# Mutating an antibody Fv against a YcgL domain protein

The target is the YcgL domain-containing protein MAMP_02510, from Gammaproteobacteria.

Target sequence: MKTYIYKSLKKEELYLYITKKDDFSEVPQELYNSMGREPQFVMELELSPEKPLARENVVTVIKNLETQGFHVQMPPRPEKLGDFVNQKKQHLH

Starting Fv, with its heavy and light chains each numbered sequentially: VH: EVQLVQSGAEVKKPGASVKVSCKASGYTLENDRFHWVRQAPGQGLEWIGGINPRFNAAFYRRKFQGRVTMTADTSTSTVYMELSSLRSEDTAVYYCARQLKAKLPFDYWGQGTLVTVSS VL: DVQVTQSPSSLSASVGDRVTITCRSSESIDSFFGLNYLSWYLHKPGKAPQLLIYEISNRASGVPDRFSGSGSGTDFTLTISSLQPEDFATYYCQQRFLISSTFGQGTKVEIK

All structures and changes in binding described here are computed predictions, and none is confirmed by experiment.

## CDR-H2, CDR-H3 and CDR-L1

What does heavy R54D/K101T do to the starting design, our first reference? Heavy R54 hydrogen-bonds to target T19 and lies against the like-charged target K20, while heavy K101 rests on target S25 and E26. The variant is expected to be a weaker binder, so the reference stays. It cannot be placed reliably on the target, which leaves no contacts to explain the result.

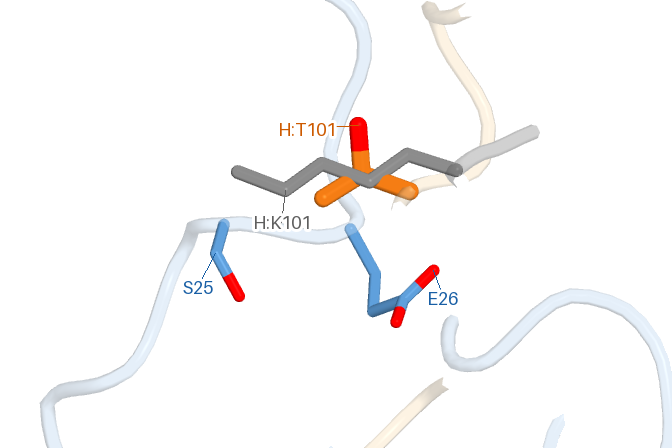
Heavy K101T beside target S25 and E26, with the old side chain gray, the new one orange and the target's residues blue. Throughout, dashed lines are the polar contacts of just the one model drawn; the description keeps to bonds found in a majority of the models.

What happens with light F32D, which replaces a ring touching target M74 with a short acid? This design is more likely to bind, by the model, and becomes the reference. Light D32 has no lasting partner. Elsewhere, heavy F59 meets target T67 and light Y37 leaves target P28. The position may be exposed enough that a charged group in water suits it better than a ring.

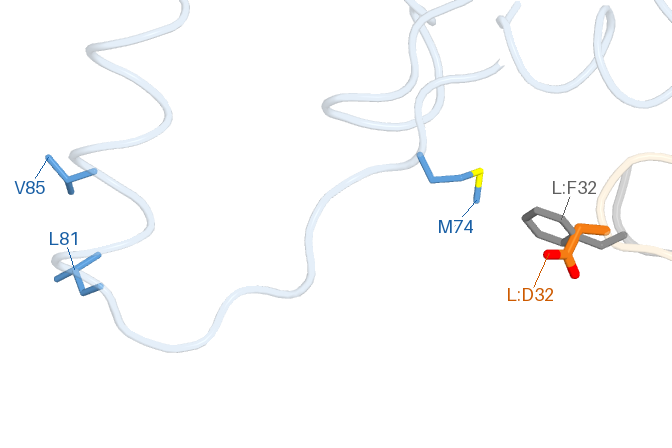
Light F32D with target M74, L81 and V85.

How does heavy N52R fare? The asparagine lies against target E66 and hydrogen-bonds to its backbone. The mutant is expected to be a much stronger binder and is carried forward. Heavy R52 forms a salt bridge with target E26, hydrogen-bonds to the backbone of target L65 and E66, and rests on target T67. Heavy K101 and K103 gain contacts with target S25 and P28 respectively, while heavy R54 leaves target T19 and K20. Arginine probably helps because it has the length and charge to link an acidic loop residue with the carbonyls near a helix end.

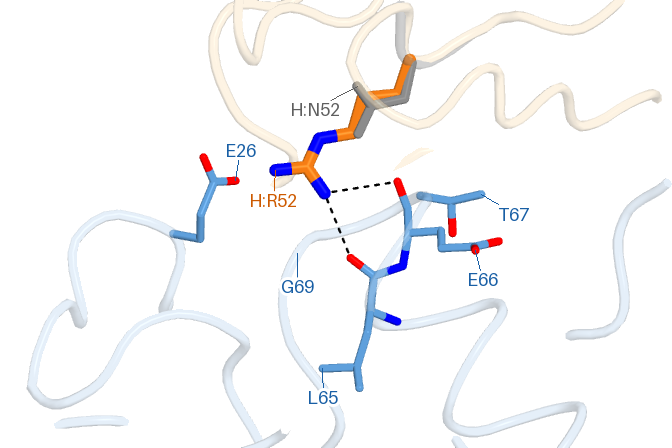
Heavy N52R, with the old binder laid onto the new pose, among target E26, L65, E66 and T67.

## CDR-L3 and CDR-H1

What follows from light F97S, at a ring that leans on target V85? By the model, the variant is far less likely to bind, and it is set aside. The serine holds no steady contact, light F33 loses its backbone hydrogen bond with target L31, and heavy K101 and K103 lose the contacts they just gained. Such scattered losses suggest that the ring helps seat the whole Fv.

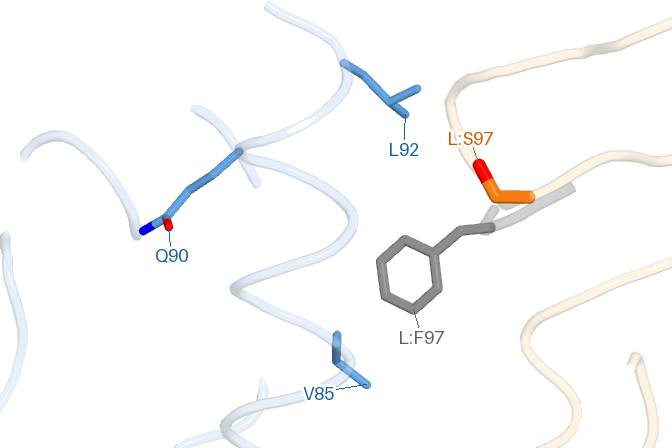
Light F97S near target V85, Q90 and L92.

What is the effect of heavy R33H? Heavy R33 forms a salt bridge with target E26 and hydrogen-bonds to the backbone of target T67 and Q68. The mutant is expected to be a much weaker binder and is not kept. No dependable structure of the complex emerges, but histidine is shorter and mostly uncharged, so it probably cannot span the same partners.

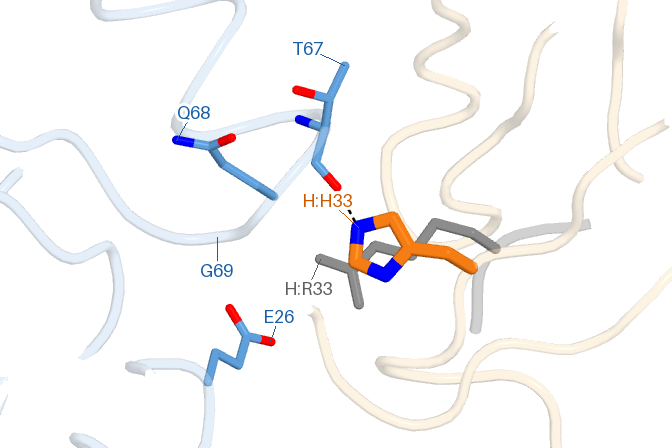
Heavy R33H with target E26, T67, Q68 and G69.

How does heavy R33K/light L98P compare? It changes that same arginine, along with a leucine touching target Q68 and F70. The model makes this pair far less likely to bind, and the reference stands. The Fv shifts, and heavy K33 only grazes target E26, T67 and Q68, although light P98 keeps the leucine's partners. Lysine retains the charge but lacks arginine's broad hydrogen-bonding head, a plausible cause, though proline may also strain its loop.

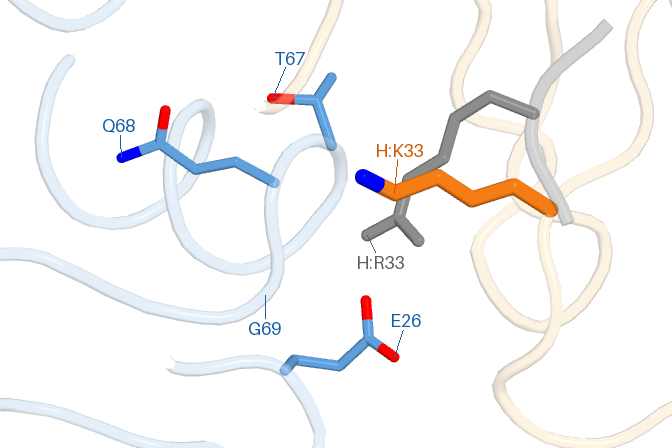
Heavy R33K with target E26, T67, Q68 and G69.

## The target loop around P28 and the nearby light chain

What comes of heavy K103T/light L35F? Heavy K103 touches target P28 and hydrogen-bonds to the backbone of target S25 and V27, while light L35 touches target P28, F70 and V85. The result is expected to be a stronger binder, and both mutations enter the reference. Heavy T103 keeps only the contact with target P28, and light F35 lies against target P28, L31 and F70. The ring may fill this hydrophobic patch better, but the round does not show which mutation is responsible.

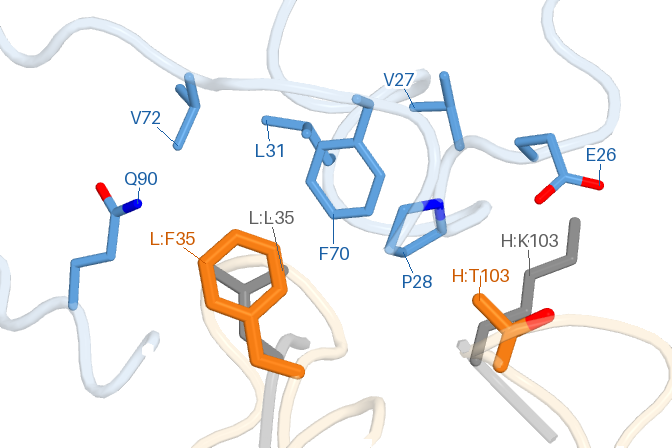
Light L35F and heavy K103T around target V27, P28, L31 and F70.

What does heavy R33K/K101N change? Heavy R33 still links target E26 to the backbone of target T67 and Q68, and heavy K101 rests on target S25 and bonds to its backbone. This variant is far less likely to bind, by the model, and is dropped. Heavy K33 keeps the salt bridge and touches target Q68, but the backbone bonds are gone. Heavy N101 lies against target E26, and heavy R52 loses its bond to target E66. Charge alone seems insufficient at heavy 33, although heavy K101N may share the cost.

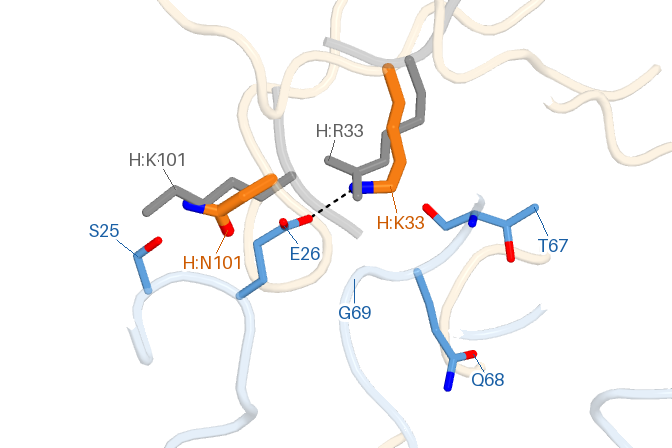
Heavy R33K/K101N with target S25, E26, T67 and Q68.

Does light I99L matter, at a residue lying against target T67 and Q68? The model finds it about as likely to bind as the reference, which keeps its isoleucine. Leucine touches the same residues, and light F35 picks up target V85. The site apparently accepts either branching pattern in a side chain of this size.

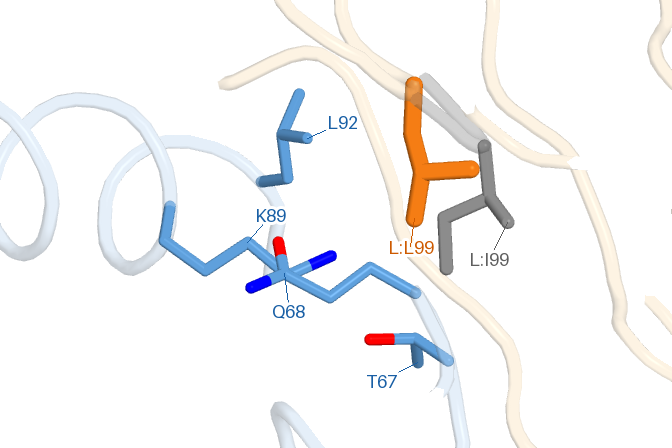
Light I99L near target T67, Q68, K89 and L92.

What about light D32F/I99A? Light D32 only brushes target E30, while light I99 covers target T67 and Q68. The pair is expected to be a much weaker binder and is not adopted. Light F32 returns to target M74, light A99 scarcely reaches target T67, and the Fv moves, parting heavy T103 from target P28 and light F35 from target F70. Phenylalanine was already the poorer choice at light 32, and the lost bulk at light 99 may add to the penalty.

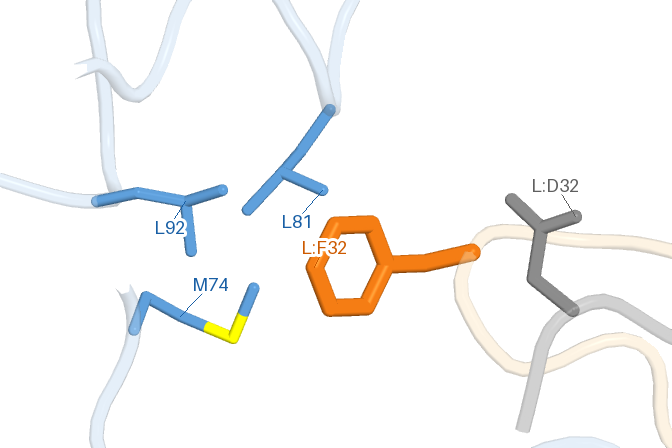
Light D32F, with the old binder laid onto the new pose, near target M74, L81 and L92.

How does the design respond to heavy T103R, where threonine sits against target P28? It is less likely to bind, by the model, so threonine stays. The arginine makes only glancing contact with target S25, V27 and P28, and a new salt bridge between heavy K101 and target E26 does not compensate. A compact side chain probably settles against the proline more easily than a long, flexible one.

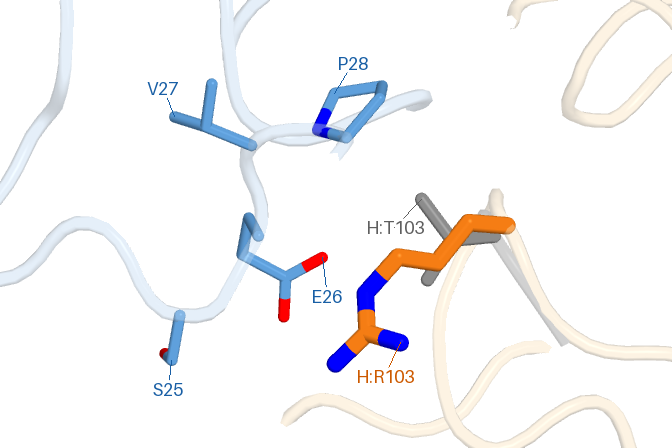
Heavy T103R along target S25, E26, V27 and P28.

What does light D32E do, lengthening an acid that just skims target E30? The variant is expected to be neither a stronger nor a weaker binder, and the reference is unchanged. Light E32 forms a salt bridge with target K11, while heavy K101 stops resting on target S25. Exposed salt bridges often yield little because both charges are already well solvated, which may be the case here.

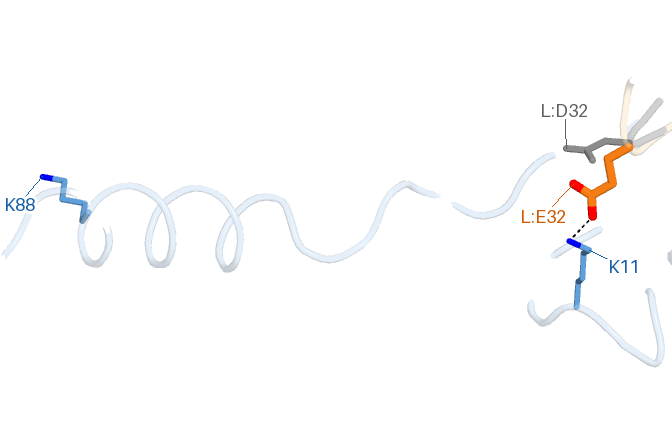
Light D32E with target K11 and K88.

## CDR-H2 and the target helix around E66

Where does heavy R52P/F55L lead? Heavy R52 ties target E26 to the stretch from target L65 to T67, and heavy F55 lies on target M1 and E66. The model rates the variant far less likely to bind, and it is discarded. With no trustworthy placement, its contacts are unknown. Proline cannot supply arginine's charge or hydrogen bonds, a likely cost, while the leucine's share cannot be separated out.

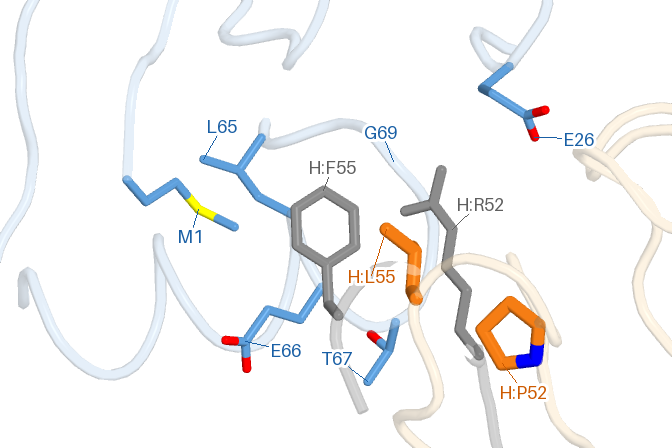
Heavy R52P/F55L with target M1, E26, L65, E66 and T67.

How does heavy F55Y/light L98G turn out? Heavy F55 touches target M1 and E66, and light L98 touches target F70. This design is expected to be a much weaker binder, leaving the reference in place. The tyrosine keeps the same partners, but the glycine loses target F70 and hardly meets target Q68, and the Fv changes position. Lost hydrophobic contact and a looser CDR-L3 are plausible causes, though neither mutation is tested alone.

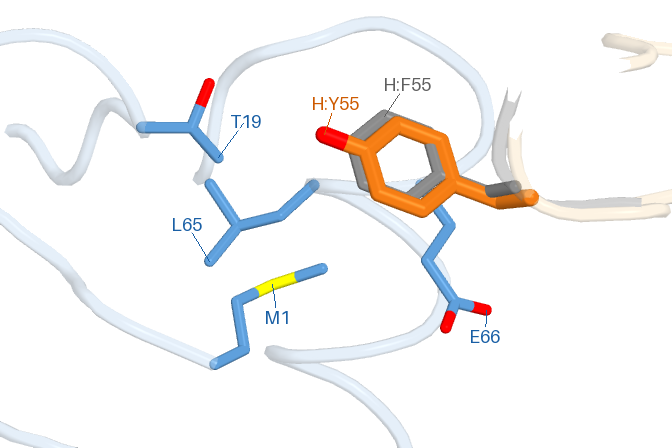
Heavy F55Y near target M1, T19, L65 and E66.

What does heavy R52L do on its own, at the arginine joining target E26 to the helix backbone? By the model, the mutant is far less likely to bind, and arginine is retained. The complex cannot be modelled with confidence. Since asparagine, proline and leucine all appear in poorer designs, the site seems to call for reach, positive charge and hydrogen-bond donors together.

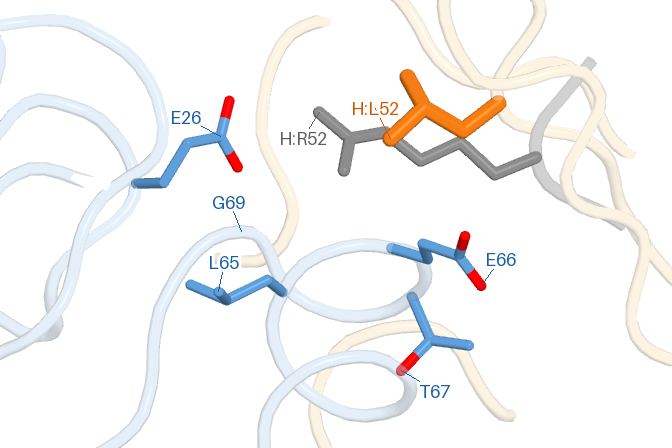
Heavy R52L among target E26, L65, E66 and T67.

## CDR-L1 and CDR-L3

What is the result of light E27Q, which neutralizes an acid in faint contact with target K89? The variant is about equally likely to bind, by the model, and is not taken up. The glutamine has no persistent partner, suggesting that this peripheral charge contributes little.

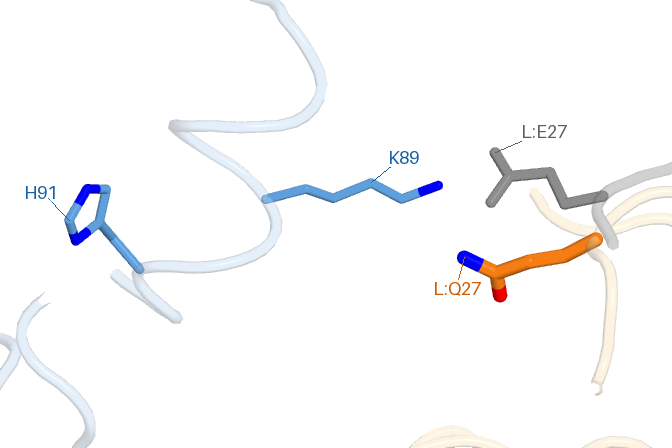
Light E27Q near target K89 and H91.

How does light D30W/F97S perform? Light D30 has no regular contact, and light F97 now rests on target Q90. The pair is expected to be a much weaker binder, so the reference holds. The tryptophan merely grazes target K89 and the serine finds no stable partner. As the Fv shifts, light F33 loses target M74 and its backbone bond with target L31. Light F97S was very costly alone and could account for this, leaving the tryptophan's effect unclear.

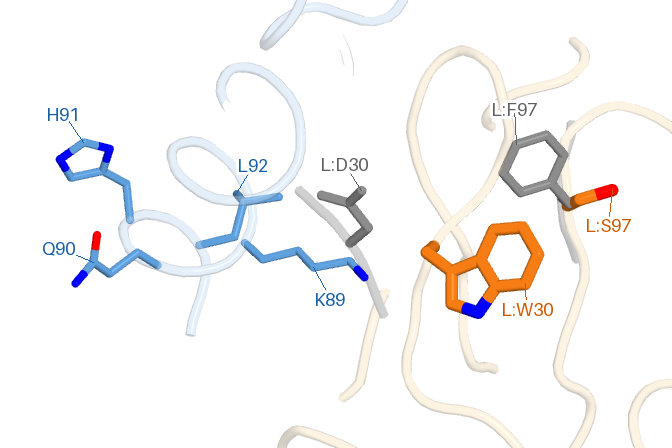
Light D30W/F97S with target K89, Q90, H91 and L92.

What happens with light G34L/L98V? The glycine sits at the margin of target P28 and E30, and the leucine contacts target F70. The model judges this variant far less likely to bind, and neither mutation is kept. Light L34 has no lasting contact, while light V98 touches target Q68 and F70. The Fv is displaced, with heavy A102 leaving target Q68 and heavy T103 leaving target P28. Glycine may allow a loop shape that leucine resists, but the valine could also contribute.

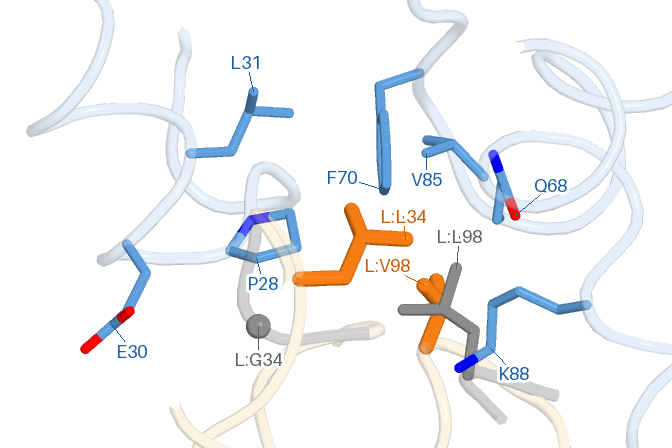
Light G34L/L98V with target P28, E30, Q68 and F70.

## The whole interface

The best design carries heavy N52R/K103T and light F32D/L35F, and is expected to be a much stronger binder than the starting Fv.

Its sequence: VH: EVQLVQSGAEVKKPGASVKVSCKASGYTLENDRFHWVRQAPGQGLEWIGGIRPRFNAAFYRRKFQGRVTMTADTSTSTVYMELSSLRSEDTAVYYCARQLKATLPFDYWGQGTLVTVSS VL: DVQVTQSPSSLSASVGDRVTITCRSSESIDSDFGFNYLSWYLHKPGKAPQLLIYEISNRASGVPDRFSGSGSGTDFTLTISSLQPEDFATYYCQQRFLISSTFGQGTKVEIK

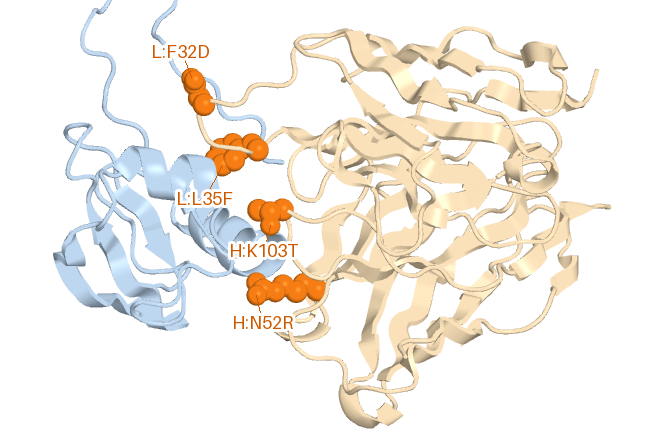
The whole final complex, with the target pale blue, the binder pale orange and side chains that differ from the start as orange spheres.

The predictions favor arginine at both heavy 33 and heavy 52. Each pairs with target E26, and together they hydrogen-bond to the helix backbone from target L65 to Q68. Around them, heavy F55 covers target M1 and E66, and heavy F59 meets target T67. At heavy 103, compact threonine is preferred to arginine against target P28.

On the light chain, the predictions favor mostly hydrophobic contact. In the best design, light F33 lies among target L14, L31, S34 and M74, light F35 covers target P28, L31 and F70, and light L98 also meets target F70. Light 97 does much better with phenylalanine than with serine, and light 99 takes isoleucine or leucine. Light 32 favors an acid over phenylalanine, with or without a salt bridge.

The predictions argue against replacing either of those arginines or removing the ring at light 97. They also advise caution about shrinking light 98 or 99 and enlarging light G34, though that evidence comes only from paired mutations.